Substitutions in a nanobody designed against a bacterial archease

Target, a bacterial archease domain-containing protein: MKSYKILDHTADIGIEVCGKTKKEALANTVEAMFDLIADSENISVVQEKHLTITGADTADMLINLLREALYLFHADAWLCKRCEILELNDEKVAARVFGEPYAAKKHQLKMEIKAVTYHTLKIERVEKGWRARVIFDV

Starting nanobody, numbered sequentially along the chain: QVQLVESGGGLVQAGGSLRLSCAASGSVSLSFASGWYRQAPGKQRELVAAILFPKYIEYADSVKGRFTLSRDNAKNTVYLQMNSLKPEDTAVYYCNVQSRGQYWGQGTQVTVSS

The predicted pose of the binder on its target:
């Protein structure tokens, strides 16, 4: 056996996000992820970007959408304020994301999100619409 | 018990150079977002330079081309190399780190004489 112990100090954060429709739940989840990253009140809508995402099912498309949006921040320092789902079917989601580049004078960062995980990833019909559950590596 | 240790301030003649250092201790990592702000007497604190992982760097217009921000993740330290210093660079310089919260150093005085 190894002579070490795993410390219980890796903080993962999970969110639960609802929407009246499946499209709305997906959009709200993207927006929630970015509100964890920075105070969304301080993000202005100056630019828009178009994302087309494929996946094996809705949960797979949800994580792929979140990962692409997070990549905009990791690669281009781009902060998303709002998300609209234009098209959602069994094989793809088309989305518009609205926001602006990060500026240290304007945006106070709240949390580093390193990755979106498949751990207990779920999007399901519930009584009043749809519910997504996502865990982030932080 | 997060602690930022700043060093490198002092008095220098116009045209000279200084290098500021900010080392983080405890559980704070400089690897996500860190930078330098400054405040001159009677003025509001202003951004000098900031770095966001992995490679985004922002400089105030007044220091572009003269100041260079860098980071040594192994030493958990961020540096500000200040070249071609001018009297208007005179200020208290503060290290800022975003990790699991906002952290500020106590400040280090930089005075540029003409």
């Amino acid at each position: 056996m190894k002579s070490y112990k795993i410390l219980d100090h890796t903080a993962d954060i999970g969110i639960e996000v609802c929407g009246k429709t499946k499209k709305e739940a997906l959009a709200n989840t993207v927006e929630a992820m970015f509100d964890l990253i920075a105070d969304s009140e301080n993000i202005s809508v100056v630019q828009e970007k178009h994302l087309t995402i494929t996946g094996a099912d809705t949960a797979d498309m949800l994580i792929n959408l979140l990962r692409e949006a997070l990549y905009l921040f990791h690669a281009d320092a781009w902060l998303c304020k709002r998300c609209e789902i234009l098209e959602l079917n069994d094989e793809k989601v088309a989305a518009r994301v609205f926001g602006e580049p990060y500026a240290a004078k304007k945006h106070q960062l709240k949390m580093e999100i390193k990755a979106v995980t498949y751990h207990t990833l779920k999007i399901e019909r519930v009584e009043k619409g749809w519910r997504a559950r996502v865990i982030f590596d932080v | 018990q997060v602690q930022l240790v700043e060093s490198g301030g002092g008095l220098v003649q116009a045209g000279g150079s200084l290098r500021l250092s900010c080392a983080a201790s405890g559980s704070v990592s400089l690897s996500f977002a860190s930078g330098w702000y400054r405040q001159a007497p009677g003025k509001q604190r202003e951004l000098v330079a900031a770095i966001l992982f992995p490679k985004y760097i922002e400089y105030a217009d007044s220091v572009k081309g003269r100041f260079t921000l860098s980071r040594d993740n192994a030493k958990n330290t961020v540096y500000l190399q200040m070249n071609s210093l001018k009297p208007e660079d005179t200020a208290v310089y503060y290290c800022n780190v975003q990790s699991r919260g906002q952290y500020w150093g106590q400040g280090t005085q930089v005075t540029v004489s003409s």

All structures and effects on binding were computed, not measured.

Trial 1 made L52I in CDR2, where the leucine lay against the target's F73 and Y102. Compared with the starting design, the first baseline, the variant showed a predicted loss of affinity. It could not be placed reliably on the target. Isoleucine is as hydrophobic as leucine but branches nearer the backbone, so shape probably mattered beside these two rings.

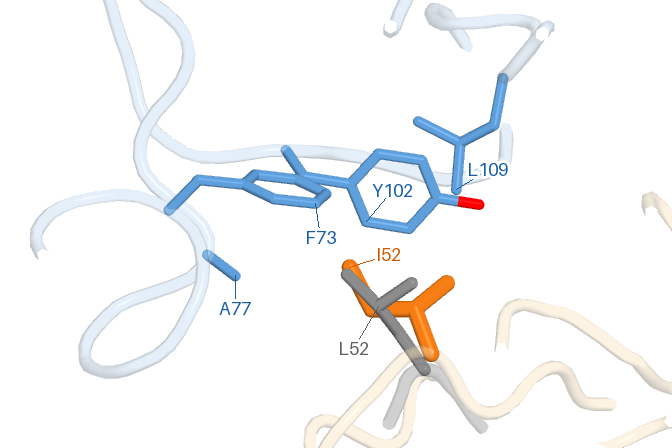
L52I near the target's F73 and Y102, with the old side chain gray, the new one orange and target residues blue. These views use one predicted model apiece and draw its polar contacts as dashes; some don't hold up in repeat predictions, and the text doesn't count them.

Trial 2 made Y56E, also in CDR2. The tyrosine rested on the target's A77 and Y102 and hydrogen-bonded to the Y102 backbone. Applied to the baseline, Y56E was predicted to disfavor binding strongly. No dependable complex emerged. A small charged group was probably poor compensation for a ring covering this largely nonpolar patch.

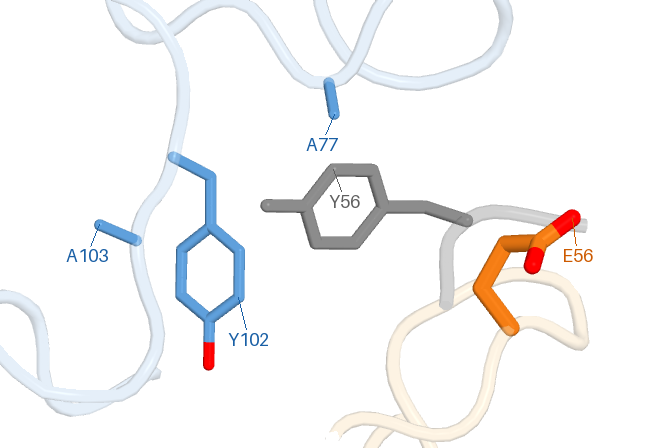
Y56E beside the target's A77, Y102 and A103.

Trial 3 replaced the same tyrosine through Y56P. The computed verdict was a large loss, with the binding mode unresolved. Proline removed the ring and hydroxyl with nothing to take over their role, and may also have strained the loop.

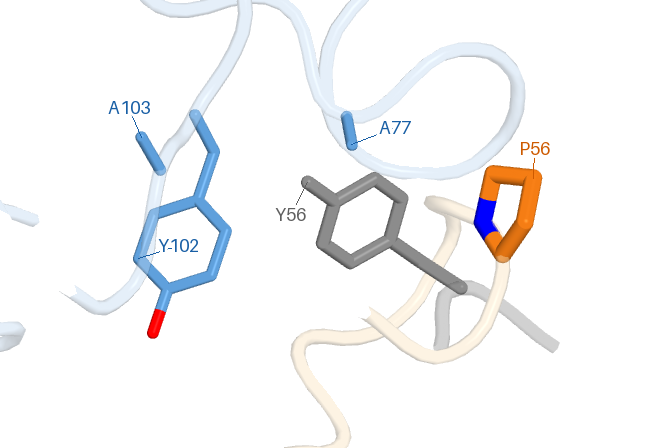
Y56P, overlaid on the baseline pose, near the target's A77, Y102 and A103.

Trial 4 made F32L in CDR1, where the ring contacted the target's F73, L109 and E112. Binding was modelled for the variant, and the result was a loss relative to the baseline. Its position on the target was uncertain. Leucine may have been too small to span all three residues.

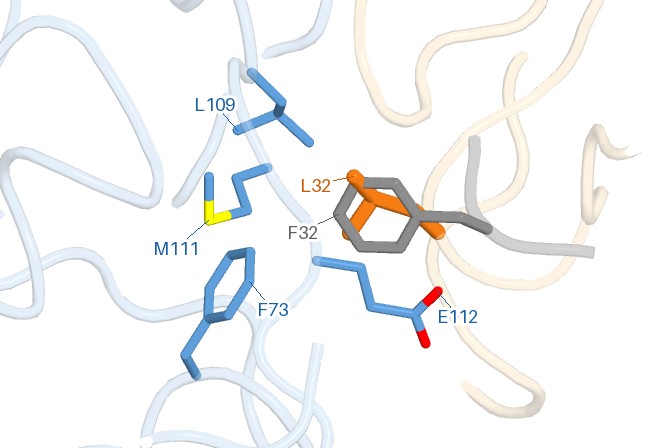
F32L among the target's F73, L109, M111 and E112.

Trial 5 made R100H in CDR3, where the arginine only grazed the target's H9 and A11. R100H was a predicted gain for binding. The histidine lay against the target's M111 and V138 and formed a main-chain hydrogen bond with K110, while the binder's Q102 lost its packing on the target's Q108. The more compact residue may have let this version of the loop settle closer. The variant became the baseline.

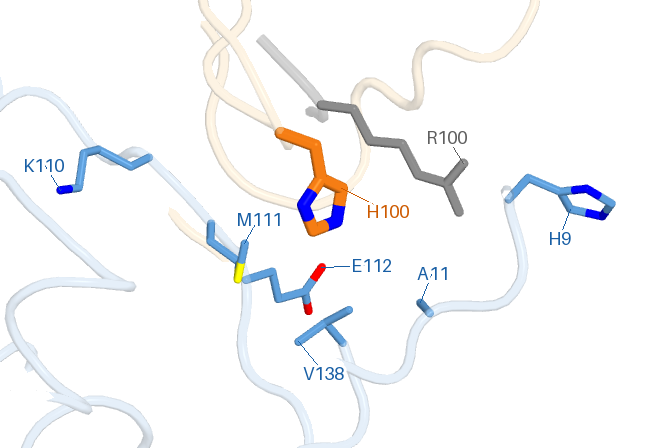
R100H with the target's H9, A11, K110, M111 and V138.

Trial 6 combined L52T/P54A/E58Y/Q98Y. L52 sat on the target's F73 and Y102, and P54 brushed H74. E58 contacted the target's A103 and A104 and bonded to the A104 backbone, while Q98 in CDR3 contacted Q108 and L109 and bonded to the L109 backbone. Compared with the baseline, the variant showed a large loss of predicted affinity. It had no trustworthy pose, and the blame could not be divided among the four changes.

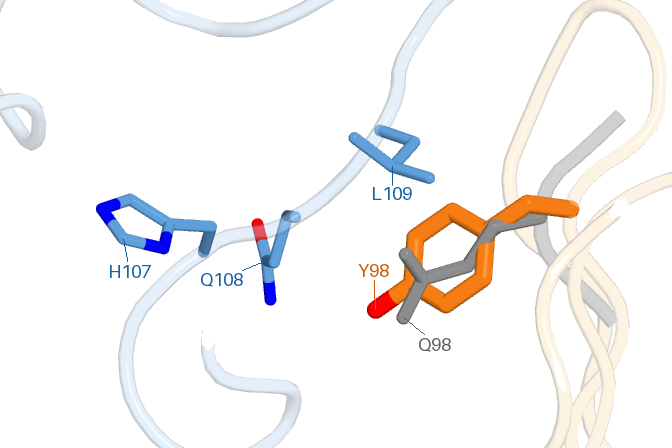
Q98Y, overlaid on the baseline pose, near the target's H107, Q108 and L109.

Trial 7 combined F32I/A50L/L52F/H100W. F32 and L52 shared the target's F73, A50 just reached A104, and H100 met K110, M111 and V138. Applied to the baseline, the set was predicted to disfavor binding strongly. The model settled on no clear complex. Three side chains grew, so crowding was plausible, as was the loss of the F32 ring.

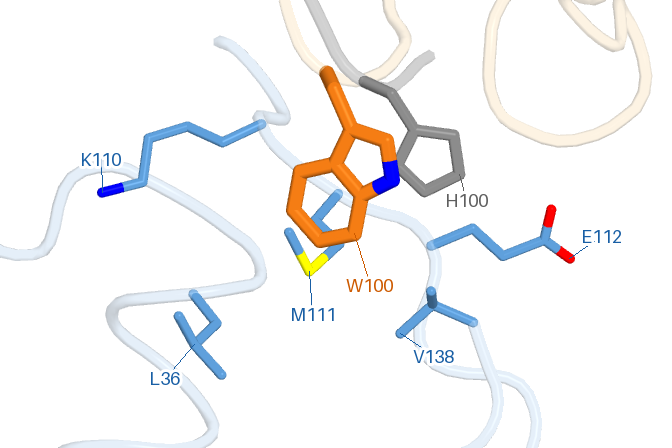
H100W, overlaid on the baseline pose, near the target's K110, M111 and V138.

Trial 8 made L52E, again at the leucine against the target's F73 and Y102. The computed verdict was a large loss, and no credible pose remained. Burying a carboxylate against aromatic rings would cost its bound water without supplying a counter-charge.

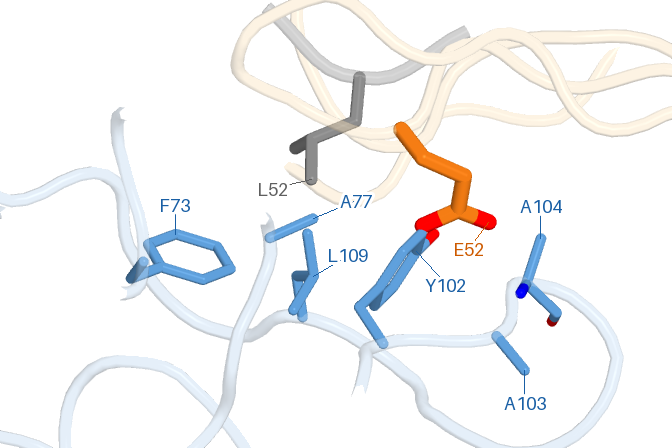
L52E, overlaid on the baseline pose, near the target's F73, Y102 and L109.

Trial 9 combined F32H/L52R/Q98L/S99K. F32 and L52 covered the target's F73, Q98 met Q108 and L109, and S99 lightly touched K110. Binding was modelled, and the result was a large loss relative to the baseline. The pose was undetermined. Making both of F73's partners polar was a likely cause, though neither change was tested alone.

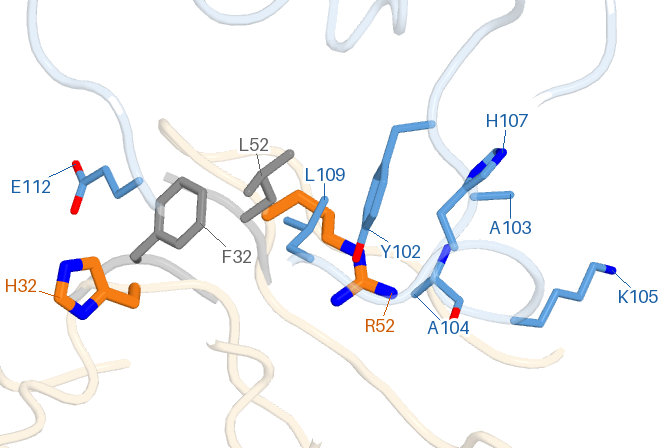
F32H and L52R, overlaid on the baseline pose, near the target's Y102, L109 and E112.

Trial 10 made E58Y alone, replacing the CDR2 glutamate that lay on the target's A103 and A104 and bonded to the A104 backbone. E58Y was a large predicted loss for binding, with no reliable placement. The ring may have been too bulky for this loop, or the acid may have been needed near the target's K105. This substitution could by itself have accounted for trial 6.

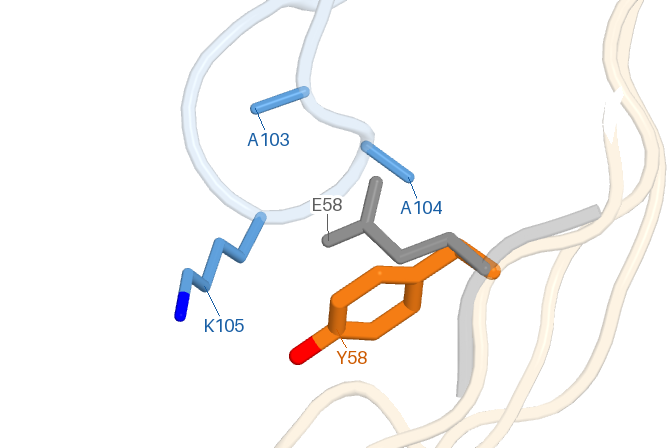
E58Y, overlaid on the baseline pose, near the target's A103, A104 and K105.

Trial 11 made Q102F in CDR3, where the glutamine now only skimmed the target's Q108. Compared with the baseline, the variant showed essentially no change in predicted affinity. The ring did rest on Q108, but covering a polar side chain probably offered little. The substitution was not kept.

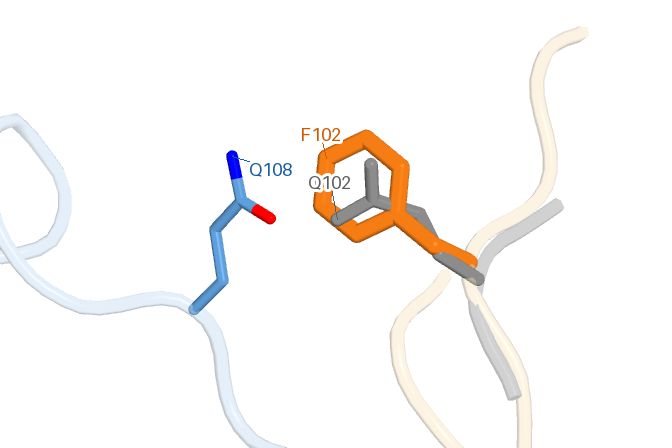
Q102F beside the target's Q108.

Trial 12 combined Y56P/Q98I/H100Y/Q102E. Y56 lay on the target's A77 and Y102, and the three CDR3 residues lined the stretch from Q108 to M111, with H100 also reaching V138. Applied to the baseline, the set was predicted to disfavor binding strongly. No convincing complex formed. Y56P had already been costly alone, so little could be inferred about the others.

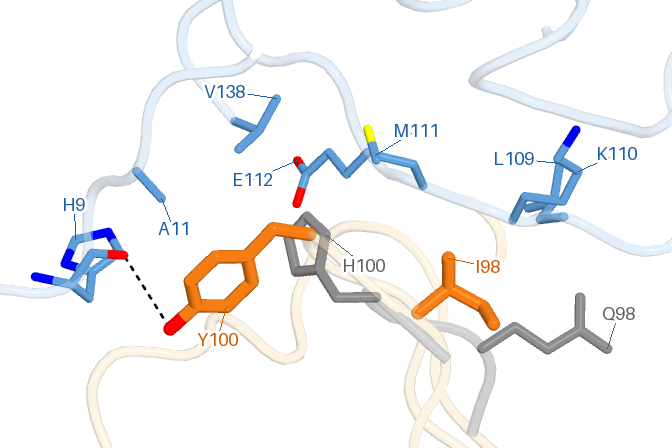
H100Y and Q98I near the target's L109, K110, M111 and V138.

Trial 13 made Q98V, replacing the glutamine that contacted the target's Q108 and L109 and bonded to the L109 backbone. The computed verdict was a large gain. Valine gave up that bond but nestled against the target's L109, K110 and M111. The binder's Y37 and N96 gained hydrogen bonds to the target's Q108, and Y56 gained one to the A104 backbone, while E58 lost contact with A103. A short hydrophobic side chain probably suited the leucine and methionine and let neighboring residues seat better. This became the baseline.

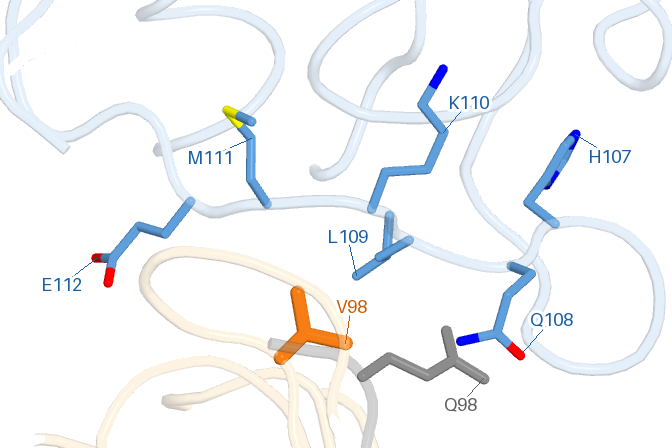
Q98V with the target's Q108, L109, K110 and M111.

Trial 14 combined K55F/Y56A/H100R/Q102N. K55 in CDR2 had no lasting contact, Y56 lay on the target's Y102 and bonded to the A104 backbone, and H100 touched V138. The binder's Q102 by now rested on the target's Q108 and bonded to the main chain at L109 and K110. Binding was modelled, and the result was a gain over the baseline.

F55 covered the target's A75, D76 and A77, A56 made no regular contact, and the restored R100 only grazed T10, M111 and V138. N102 hydrogen-bonded to the target's Q108, lay against K110 and kept the main-chain bond there. E58 regained A103, while Y37 and N96 lost their bonds to Q108. The new ring at 55 may have compensated for the one removed at 56, which would reconcile this result with trials 2 and 3, but no substitution was isolated. All four were carried forward.

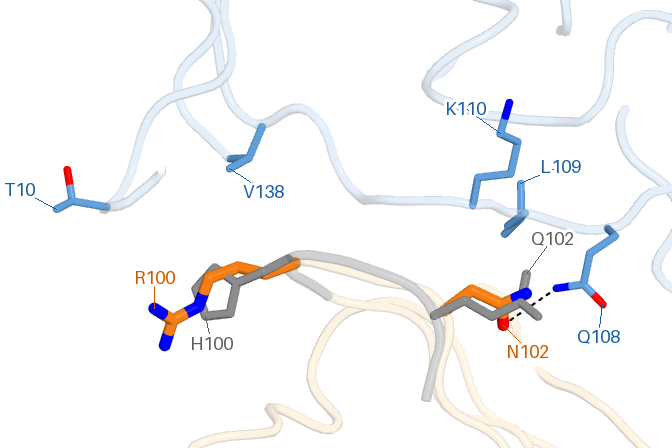
Q102N and H100R with the target's T10, Q108, K110 and V138.

Trial 15 combined F32H/E58R/G101F/N102Q. F32 lay on the target's F73, L109 and E112, and E58 now bonded to the backbone of both A104 and K105. G101 brushed the target's K110 and M111, and N102 bonded to Q108 and K110. The set was a large predicted loss for binding, with no dependable pose. Reversing the charge near the target's K105 was one possible cause, and a more polar ring at 32 another.

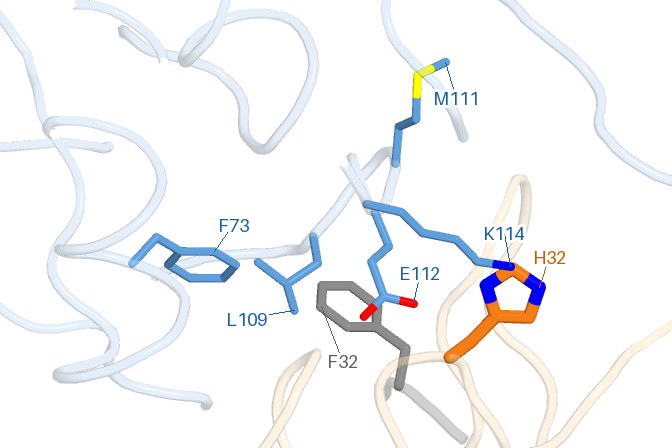
F32H among the target's F73, L109, M111 and E112.

Trial 16 combined F32H/F55L/E58A/V98F. F32 sat on the target's F73, L109 and E112, F55 on A75 to A77, E58 on A103 to K105, and V98 on L109 to M111. Compared with the baseline, the variant showed a large loss of predicted affinity. Its placement was unresolved. Four separate contact patches changed together, so no single cause stood out.

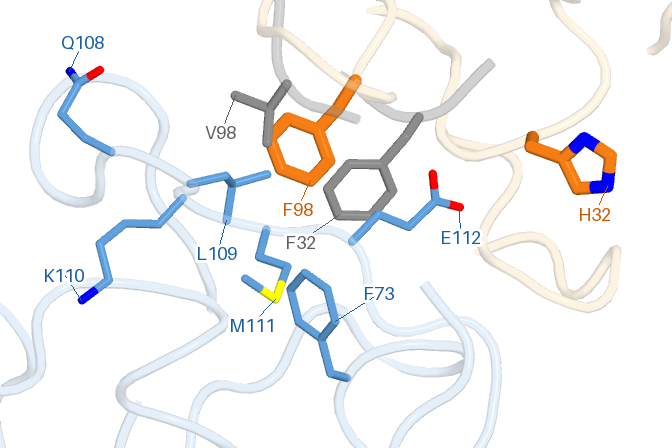
V98F and F32H near the target's F73, L109, K110 and M111.

Trial 17 made E58D, shortening the glutamate that contacted the target's A103 and A104 and bonded to the A104 and K105 backbone. Applied to the baseline, E58D was predicted to be about binding-neutral. Aspartate kept only the contact with A104. The hydrogen bonds thus seemed dispensable, and modest size or negative charge may have mattered more. The baseline kept E58.

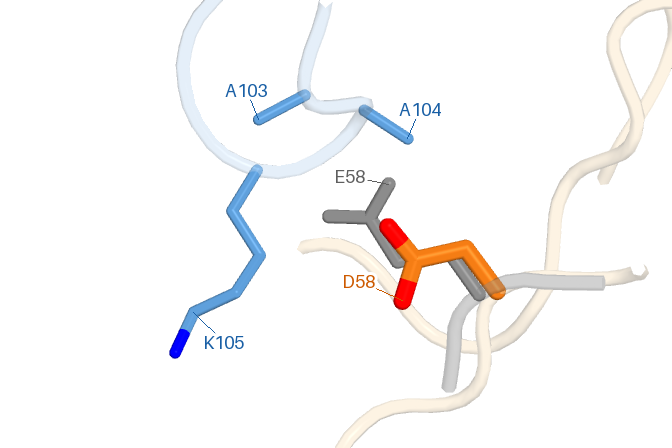
E58D beside the target's A103, A104 and K105.

Trial 18 combined S31A/F32L/A33R/I57T. F32 contacted the target's F73, L109 and E112, its CDR1 neighbor A33 just reached L109, and S31 and I57 had no persistent contacts. The computed verdict was a large loss. L32 kept only E112, while R33 hydrogen-bonded to the target's Y102 and lay on L109. E58 lost its bond to the target's K105 backbone, and N102 its bond to Q108. Uncovering F73 probably contributed, in line with trial 4.

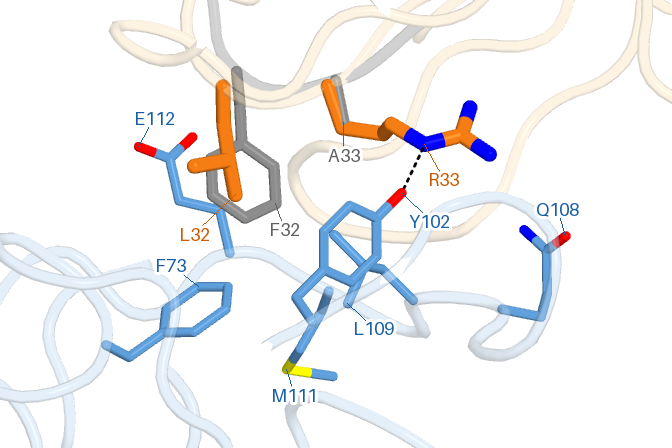
F32L and A33R with the target's F73, Y102, L109 and E112.

The best design was that of trial 14, which carried K55F/Y56A/Q98V/Q102N relative to the start. It had a well-defined modelled interface and was predicted to bind far better than the starting nanobody.

Final sequence: QVQLVESGGGLVQAGGSLRLSCAASGSVSLSFASGWYRQAPGKQRELVAAILFPFAIEYADSVKGRFTLSRDNAKNTVYLQMNSLKPEDTAVYYCNVVSRGNYWGQGTQVTVSS

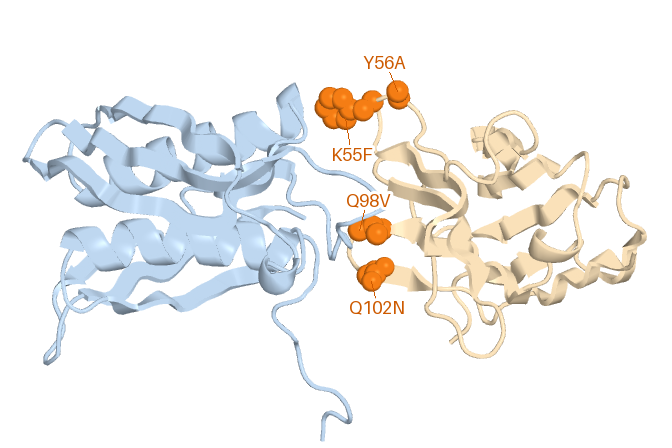
The final complex, with the target pale blue, the binder pale orange and side chains that differ from the start as orange spheres.

The predictions favored a hydrophobic core over the target's F73, Y102 and L109, built from phenylalanine at binder position 32 and leucine at 52, where even conservative replacements fell short. They favored valine at 98 against the target's L109 to M111, the largest gain from a single substitution. CDR2 appeared to need a ring near the target's A77, supplied by Y56 or, in the best design, by F55. A glutamate or aspartate suited position 58, beside the target's A104, which framework L47 also contacted along with K105.

In the best design, S99 and N102 made main-chain hydrogen bonds to the target's E112 and K110, and N102 also bonded to Q108. Positions 100 and 102 seemed more tolerant than the core. The predictions argued against charge at 52, a bulky ring at 58, and removing Y56 without a nearby ring to replace it. Histidine at 32 and larger hydrophobic residues at 98 appeared only in combinations predicted to lose affinity, so they remained suspect but untested alone.